# Designing a minibinder against the molybdopterin synthase sulfur carrier subunit

The target was the molybdopterin synthase sulfur carrier subunit from Betaproteobacteria.

Target sequence: MRIKVLFFAKLREVFETNQVDISFTGSDNKVSDVLMVLREKGGVWKDELNENKSFRIALNQEMVTKDAMLNEGDEIALFPPVTGG

Starting binder sequence: HEEFEGFSPSELEIIIKLLKEIRKILWSMLVNFEDKLEEIYKEIMKNVSESEKEKVKKIYRKITSRVVEAFLELLDEVDELIEEVEEELENQ

Co-folded model of the target and the binder:
Amino acid sequence: MRIKVLFFAKLREVFETNQVDISFTGSDNKVSDVLMVLREKGGVWKDELNENKSFRIALNQEMVTKDAMLNEGDEIALFPPVTGG
Amino acid sequence: HEEFEGFSPSELEIIIKLLKEIRKILWSMLVNFEDKLEEIYKEIMKNVSESEKEKVKKIYRKITSRVVEAFLELLDEVDELIEEVEEELENQ
Repeated sequence: MRIKVLFFAKLREVFETNQVDISFTGSDNKVSDVLMVLREKGGVWKDELNENKSFRIALNQEMVTKDAMLNEGDEIALFPPVTGG
Repeated sequence: HEEFEGFSPSELEIIIKLLKEIRKILWSMLVNFEDKLEEIYKEIMKNVSESEKEKVKKIYRKITSRVVEAFLELLDEVDELIEEVEEELENQ
């Protein structure tokens, strides 16, 4: 399954890109599976996409949770948690 | 959800379509804003001294974070309205 992942705000800077393409063979084909693949990159990927952080997620331009189901060619967008306090 | 009481099923479907188009527009604006601001930021960083780079970076992060948060709030409001209209349509 091939998924496009877009990054916004701080995530663009720390990941040094605005997007990545992910290919994976997951058991449940959920957003959480894609997040796991990204965290496996280690370093800033693991730190910023840690399960304890409340970042926001969109799937095909609709706000969703990590439990959302994926289809081939879907687009995920990730936004950092609110930090502007 | 009182805002949508009194609309016919066909009117509710039109409102959903309008809201989905507004969502597409907001999304396009968010992406375009991020792309343009990043271009400007990179150009500015070429011309600032090392001692000023951290200050410029903090300003950039603050502005992009606030704008992204504003777009996400608008997108949340649009999504909430779509849900309300869909609930009203189901109750018809």

Every structure and outcome described here was predicted by calculation, and no affinity was measured.

## The binder's helices along target F8, M63 and F79

The first mutant of the binder, R23->G/E38->A/L72->M/D79->A, ranked lower than the starting design, which remained the parent sequence. The binder gave up salt bridges from R23 to target E62 and from E38 to target R12, along with a faint contact from D79 to target M63. M72 kept leucine's packing on target M63 and F79 and added R56, apparently too little compensation.

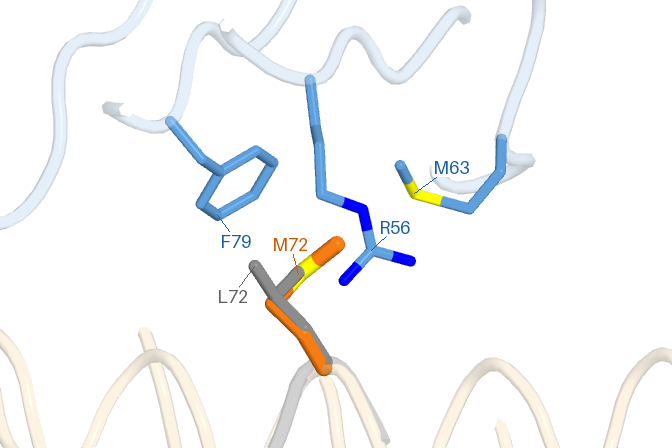
L72->M is shown near target R56, M63 and F79, with the old side chain gray, the new one orange and target residues blue. Here and below, any dashes link polar atoms that lie close in one sampled model; the text follows the consensus of the predictions, so the two can differ.

R23->M/E34->F/E69->P/L72->Y was strongly disfavored by the calculation, and the binder could not be placed reliably. Phenylalanine could not reproduce the salt bridge from binder E34 to target R12, and proline may have distorted the binder's second helix where E69 had met target V82.

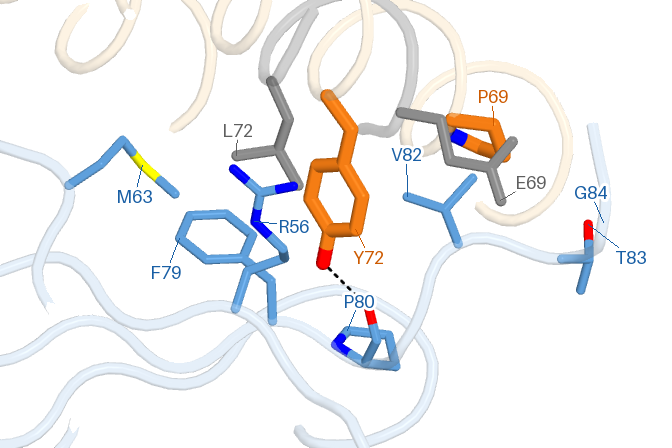
L72->Y and E69->P are shown with target R56, M63, F79 and V82.

Predicted affinity rose with R23->I/W27->F, which became the parent sequence. In the first helix, I23 gave up the salt bridge to target E62 and only grazed Q61. F27 retained target A58, Q61 and F79 but lost tryptophan's contacts with F8 and A77. Meanwhile, binder F71 and L75 gained packing on target F79 and M63, respectively. The smaller side chains may together have let the second helix settle against this hydrophobic surface.

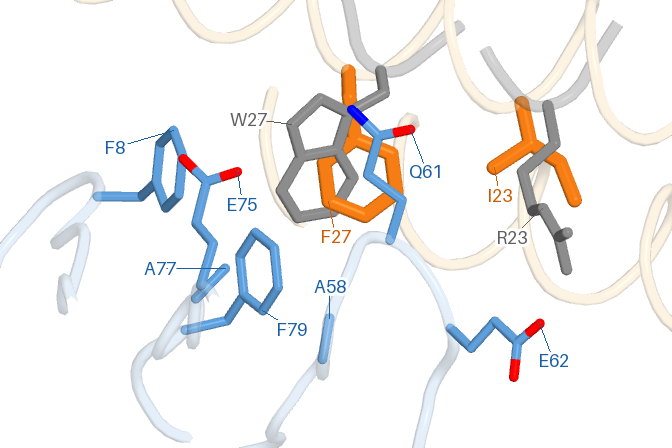
W27->F and R23->I are shown with target F8, A58, Q61, E62 and F79.

## From the loop at target A9 across the strands

E34->D/R61->K/E69->S/L75->F was a much poorer predicted binder than the new parent sequence. The original residues had spanned the site: E34 at target F8, A9 and R12, R61 at target E13, E69 at target V82, and L75 at target M63. No dependable complex emerged to show which change was damaging.

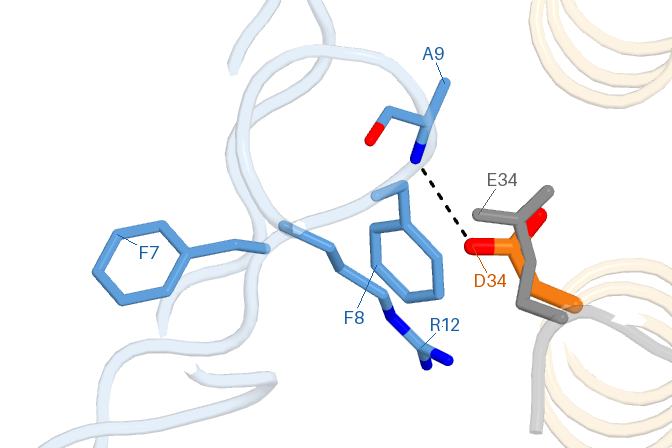
E34->D is shown beside target F7, F8, A9 and R12.

With K24->S/V31->I/E34->D/R61->D, predicted affinity fell. S24 still brushed target Q61, and I31 still rested on target F8. D34 traded a hydrogen bond to the target A9 backbone for a salt bridge with R12. The likeliest liability was D61, which put a negative charge beside target E13, formerly arginine's salt-bridge partner, although binder K57 now paired with that glutamate.

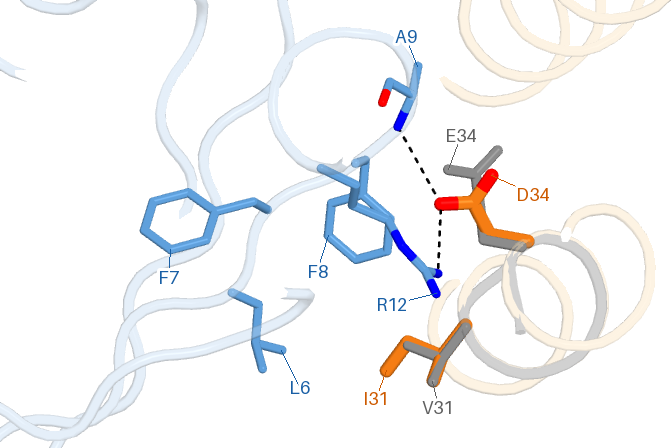
E34->D and V31->I are shown with target F8, A9 and R12.

L30->Y/K57->N/T64->M/E69->W ranked far lower, and its position on the target was uncertain. Binder L30 had lain against target F8 and F79, T64 against target A9, and E69 against target V82, while K57 had scarcely reached target E13. Enlarging the packed residues together may have crowded the interface.

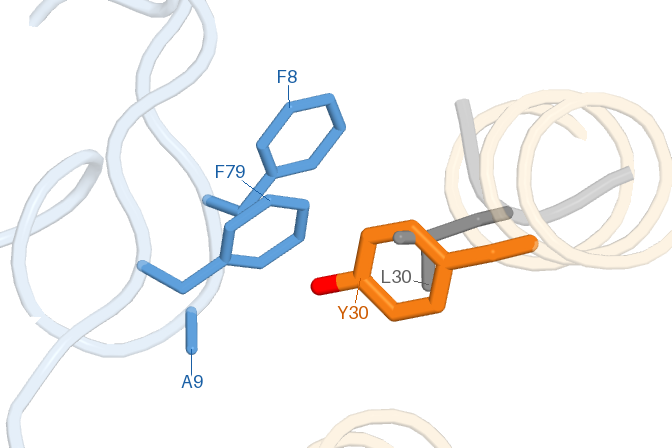
L30->Y is shown with target F8, A9 and F79.

## The flanks at target M63, R12 and E13

The calculation strongly disfavored E38->K/R61->K/L72->E/L75->V and gave no trustworthy arrangement of the complex. Charge offered a plausible explanation. Lysine replaced the binder glutamate that had paired with the positive target R12, and a carboxylate replaced the leucine covering target F79, whose ring would offer little in return for stripping water from a charge.

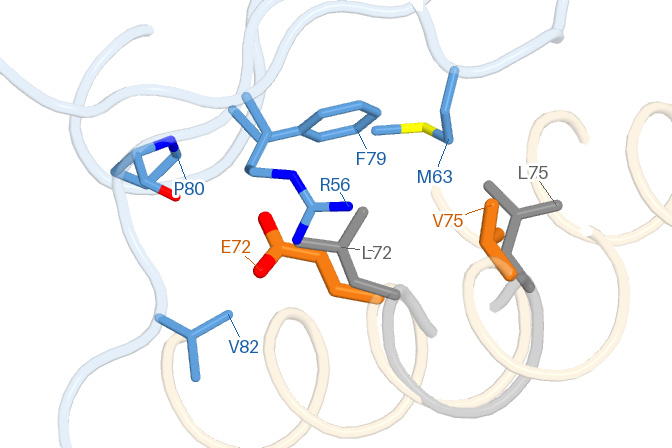
L72->E and L75->V are shown near target R56, M63 and F79.

R61->H/D79->Y was expected to reduce affinity. H61 packed against and hydrogen-bonded to target E13 but lacked arginine's salt bridge. Y79 turned a marginal contact with target M63 into packing and a hydrogen bond to its backbone. These reasonable-looking contacts did not clearly explain the decline.

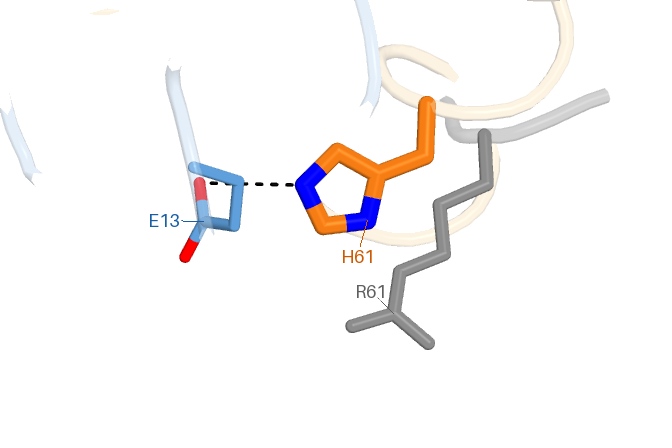
R61->H is shown beside target E13.

Y41->Q/L75->I was a poorer predicted binder. Q41 lost tyrosine's light contact with target E13, while I75 stayed on target M63. Binder F27 also reached M63, but binder F71 left target F79, suggesting that the hydrophobic packing had shifted unfavorably.

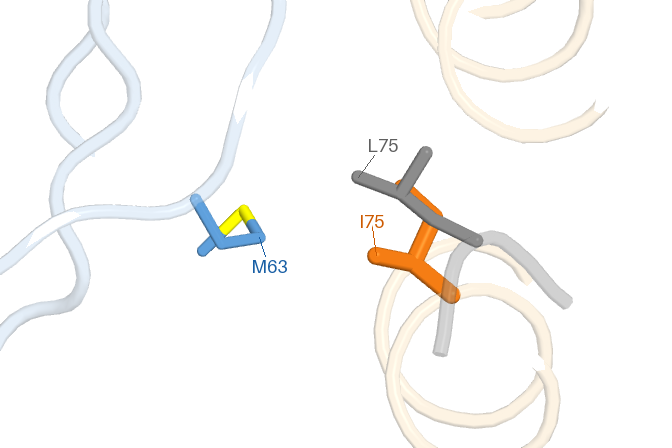
L75->I is shown beside target M63.

E34->D/E38->Y was favored by the calculation, and both substitutions entered the parent sequence. The shorter D34 kept its packing on target F8 and its hydrogen bond to the A9 backbone, adding a salt bridge and a backbone hydrogen bond with target R12. Y38 exchanged glutamate's salt bridge for packing on target R12 and E13, and binder Y41 and Y60 also engaged E13. Since E34->D had appeared in lower-ranked mutants, the pairing probably mattered: aspartate took over the charge interaction while tyrosine covered the long target side chains.

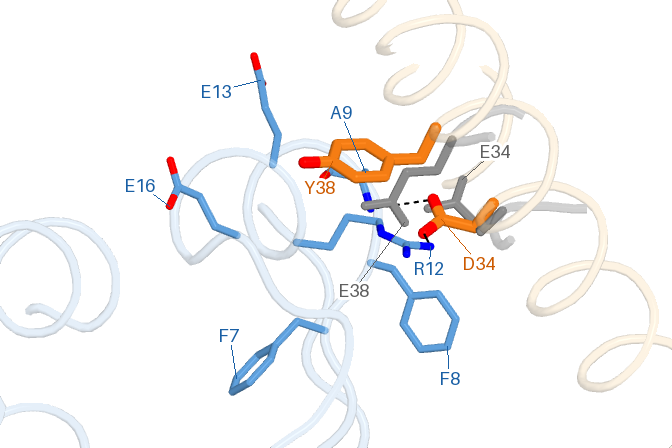
E34->D and E38->Y are shown with target F8, A9, R12 and E13.

## The strand surface and its charged borders

Predicted affinity fell sharply with F27->E/S65->R, for which no binding mode was well defined. Binder S65 had made no lasting target contact, whereas F27 had sat on target A58 and Q61. Replacing that ring with a charge against the target's strands seemed the more likely cause.

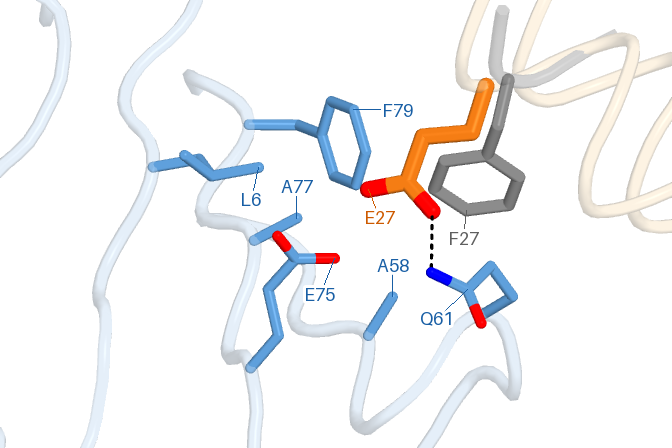
F27->E is shown with target A58, Q61, A77 and F79.

K57->E/T64->Y/L72->E/L75->Q ranked far below the parent sequence and could not be positioned with confidence. Binder L72 had packed against target R56, M63 and F79, and L75 against M63, so polar replacements probably weakened this patch. A bulky ring beside target A9 and a like charge near target E13 may have added to the cost.

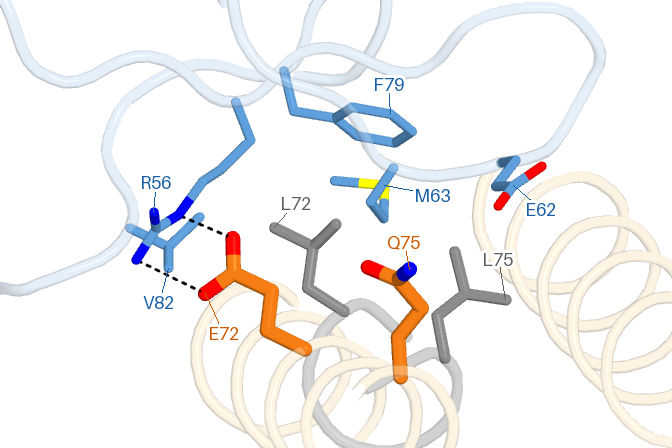
L72->E and L75->Q are shown with target R56, M63 and F79.

Y38->K/D76->H was expected to reduce affinity greatly. With no reliable model of the complex, only the old contacts offered clues. Lysine brought positive charge to where binder Y38 had covered target R12 and E13, and histidine removed the acid paired with target R56.

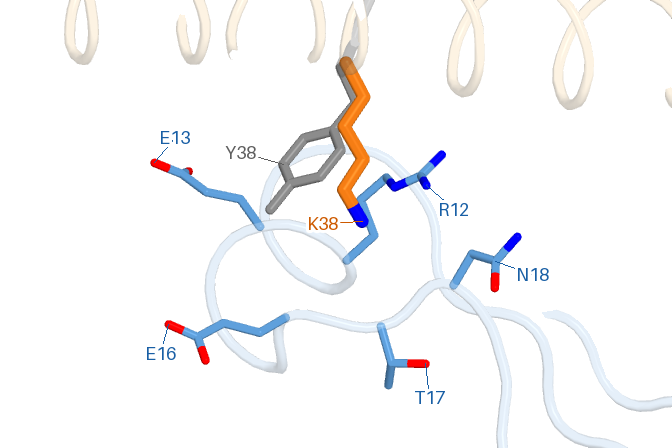
Y38->K is shown near target R12 and E13, with the mutant laid onto the parent sequence's pose.

The calculation disfavored L30->Y/F71->Y. Both tyrosines kept their predecessors' partners, target F8 and F79 for Y30 and target F79 for Y71. Binder V68 gained target A9, but F27 lost target A58 and Y41 lost its hydrogen bond to target E13. Larger, hydroxyl-bearing side chains may have fitted this nonpolar surface less well.

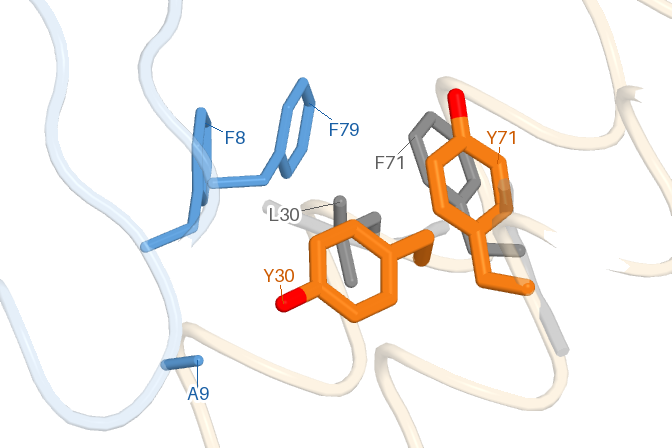
L30->Y and F71->Y are shown with target F8, A9 and F79.

Y60->K/D76->L was a far poorer predicted binder. K60 hardly reached target E13, on which tyrosine had packed, so opposite charges did not guarantee a salt bridge. L76 lost aspartate's bridge to target R56 and only skimmed R56 and M63. Either loss could have outweighed the contact that binder F27 regained with target F79.

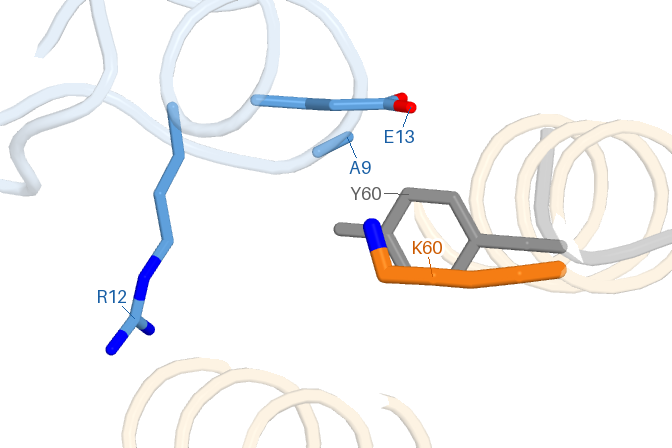
Y60->K is shown near target A9, R12 and E13.

## The target helix at K10 to V14 and the neighboring strands

K24->S/K57->R/R61->F/T64->A ranked higher and was carried forward as the parent sequence. Where K57 had only grazed target E13, R57 packed against it and formed a salt bridge. Binder R61 had bridged to E13 while lying near the like-charged target K10, whereas F61 packed on both. S24 and A64 kept the earlier contacts with target Q61 and A9. Binder F27 shifted from target A58 to A77, and binder F71 and L75 lost their packing. Moving the salt bridge to position 57 plausibly preserved attraction while relieving repulsion, though no substitution was tested alone.

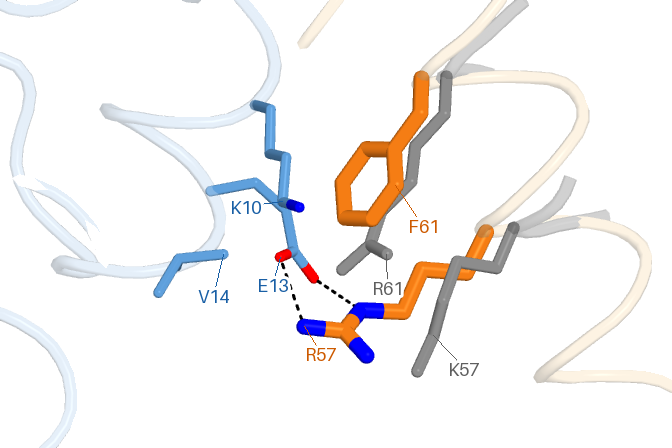
R61->F and K57->R are shown with target K10, E13 and V14.

Predicted affinity dropped steeply with V31->A/D34->N/Y41->F/D76->E. A31 nearly lost touch with target F8. N34 hydrogen-bonded to the target backbone at F7 and A9, but neither it nor binder D35 now bridged to target R12. F41 packed on target E13 without tyrosine's hydrogen bond, and E76, although still acidic, no longer held target R56. Side-chain length apparently mattered as well as charge.

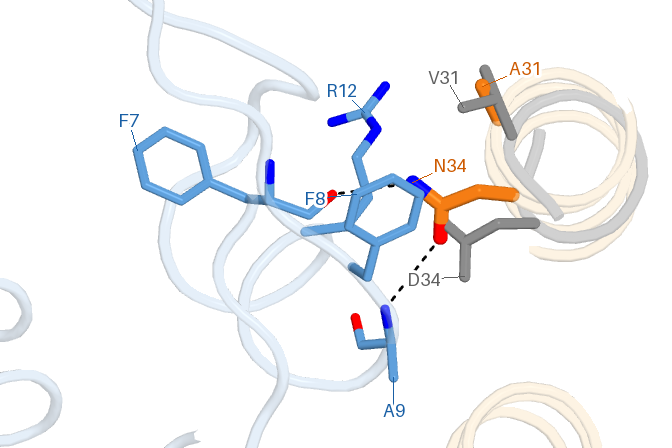
D34->N and V31->A are shown with target F7, F8, A9 and R12.

Y38->R/Y41->M/F61->Y/R66->M was heavily disfavored by the calculation. Y61 preserved the packing on target K10 and E13, and position 66 made no stable contact before or after. Suspicion therefore fell on the first helix, where R38 made only glancing contacts around target R12 and E13, and M41 lost both packing and hydrogen bonding to E13.

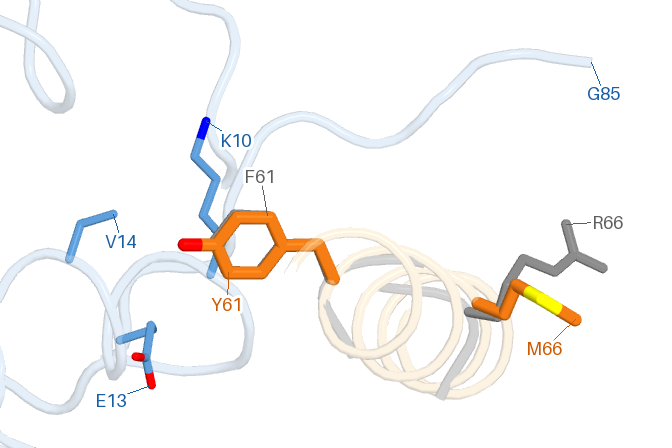
F61->Y and R66->M are shown with target K10, E13, V14 and G85.

F27->L/V68->M ranked much lower. L27 touched target A58, Q61, M63 and F79 instead of Q61 and A77, and M68 reached target P80 as well as F79. Elsewhere, binder L30 lost its packing on target F8, as did Y38 and R57 on target E13. The local gains seemed to come at the expense of the overall fit.

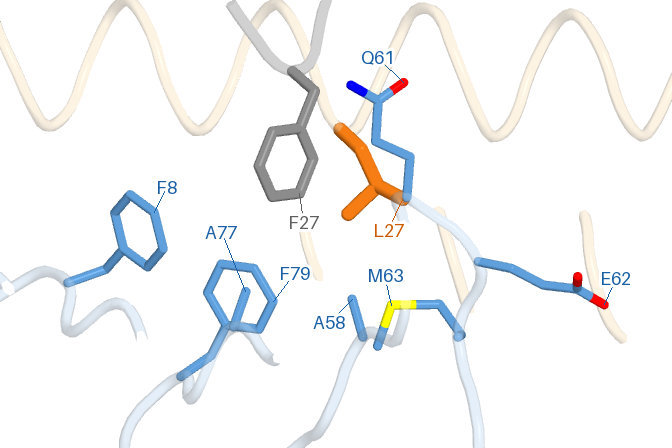
F27->L is shown with target A58, Q61, M63, A77 and F79.

## The interface as a whole

The best design carried R23->I/K24->S/W27->F/E34->D/E38->Y/K57->R/R61->F/T64->A. It was a far better predicted binder than the starting design, and its interface was modelled with confidence.

Final binder sequence: HEEFEGFSPSELEIIIKLLKEIISILFSMLVNFDDKLYEIYKEIMKNVSESEKEKVRKIYFKIASRVVEAFLELLDEVDELIEEVEEELENQ

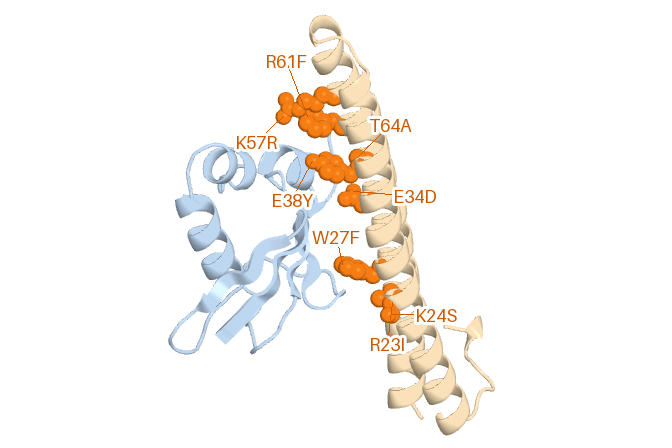
The final complex is shown with the target pale blue, the binder pale orange and side chains that differ from the start as orange spheres.

Over the target's strands, the predictions favored nonpolar binder side chains of moderate size: F27 on target Q61 and A77, L30 and V31 on target F8, and L30, V68 and L72 on target F79. A small residue at binder position 64 suited target A9, and binder E69 rested on target V82.

Around this center, they favored complementary charges supported by aromatic rings. Binder D34 and D35 paired with target R12, with D34 also holding the target A9 backbone. Binder D76 paired with target R56, and R57 with target E13. Binder Y38, Y41, Y60 and F61 covered the target helix around E13.

Judging from substitutions that were always made in combination, the predictions argued against charge at binder positions 27 and 72, extra bulk at 30, 64 and 68, like charges beside target K10, R12 or E13, and losing the aspartates at 34 and 76 or the tyrosines at 38, 41 and 60.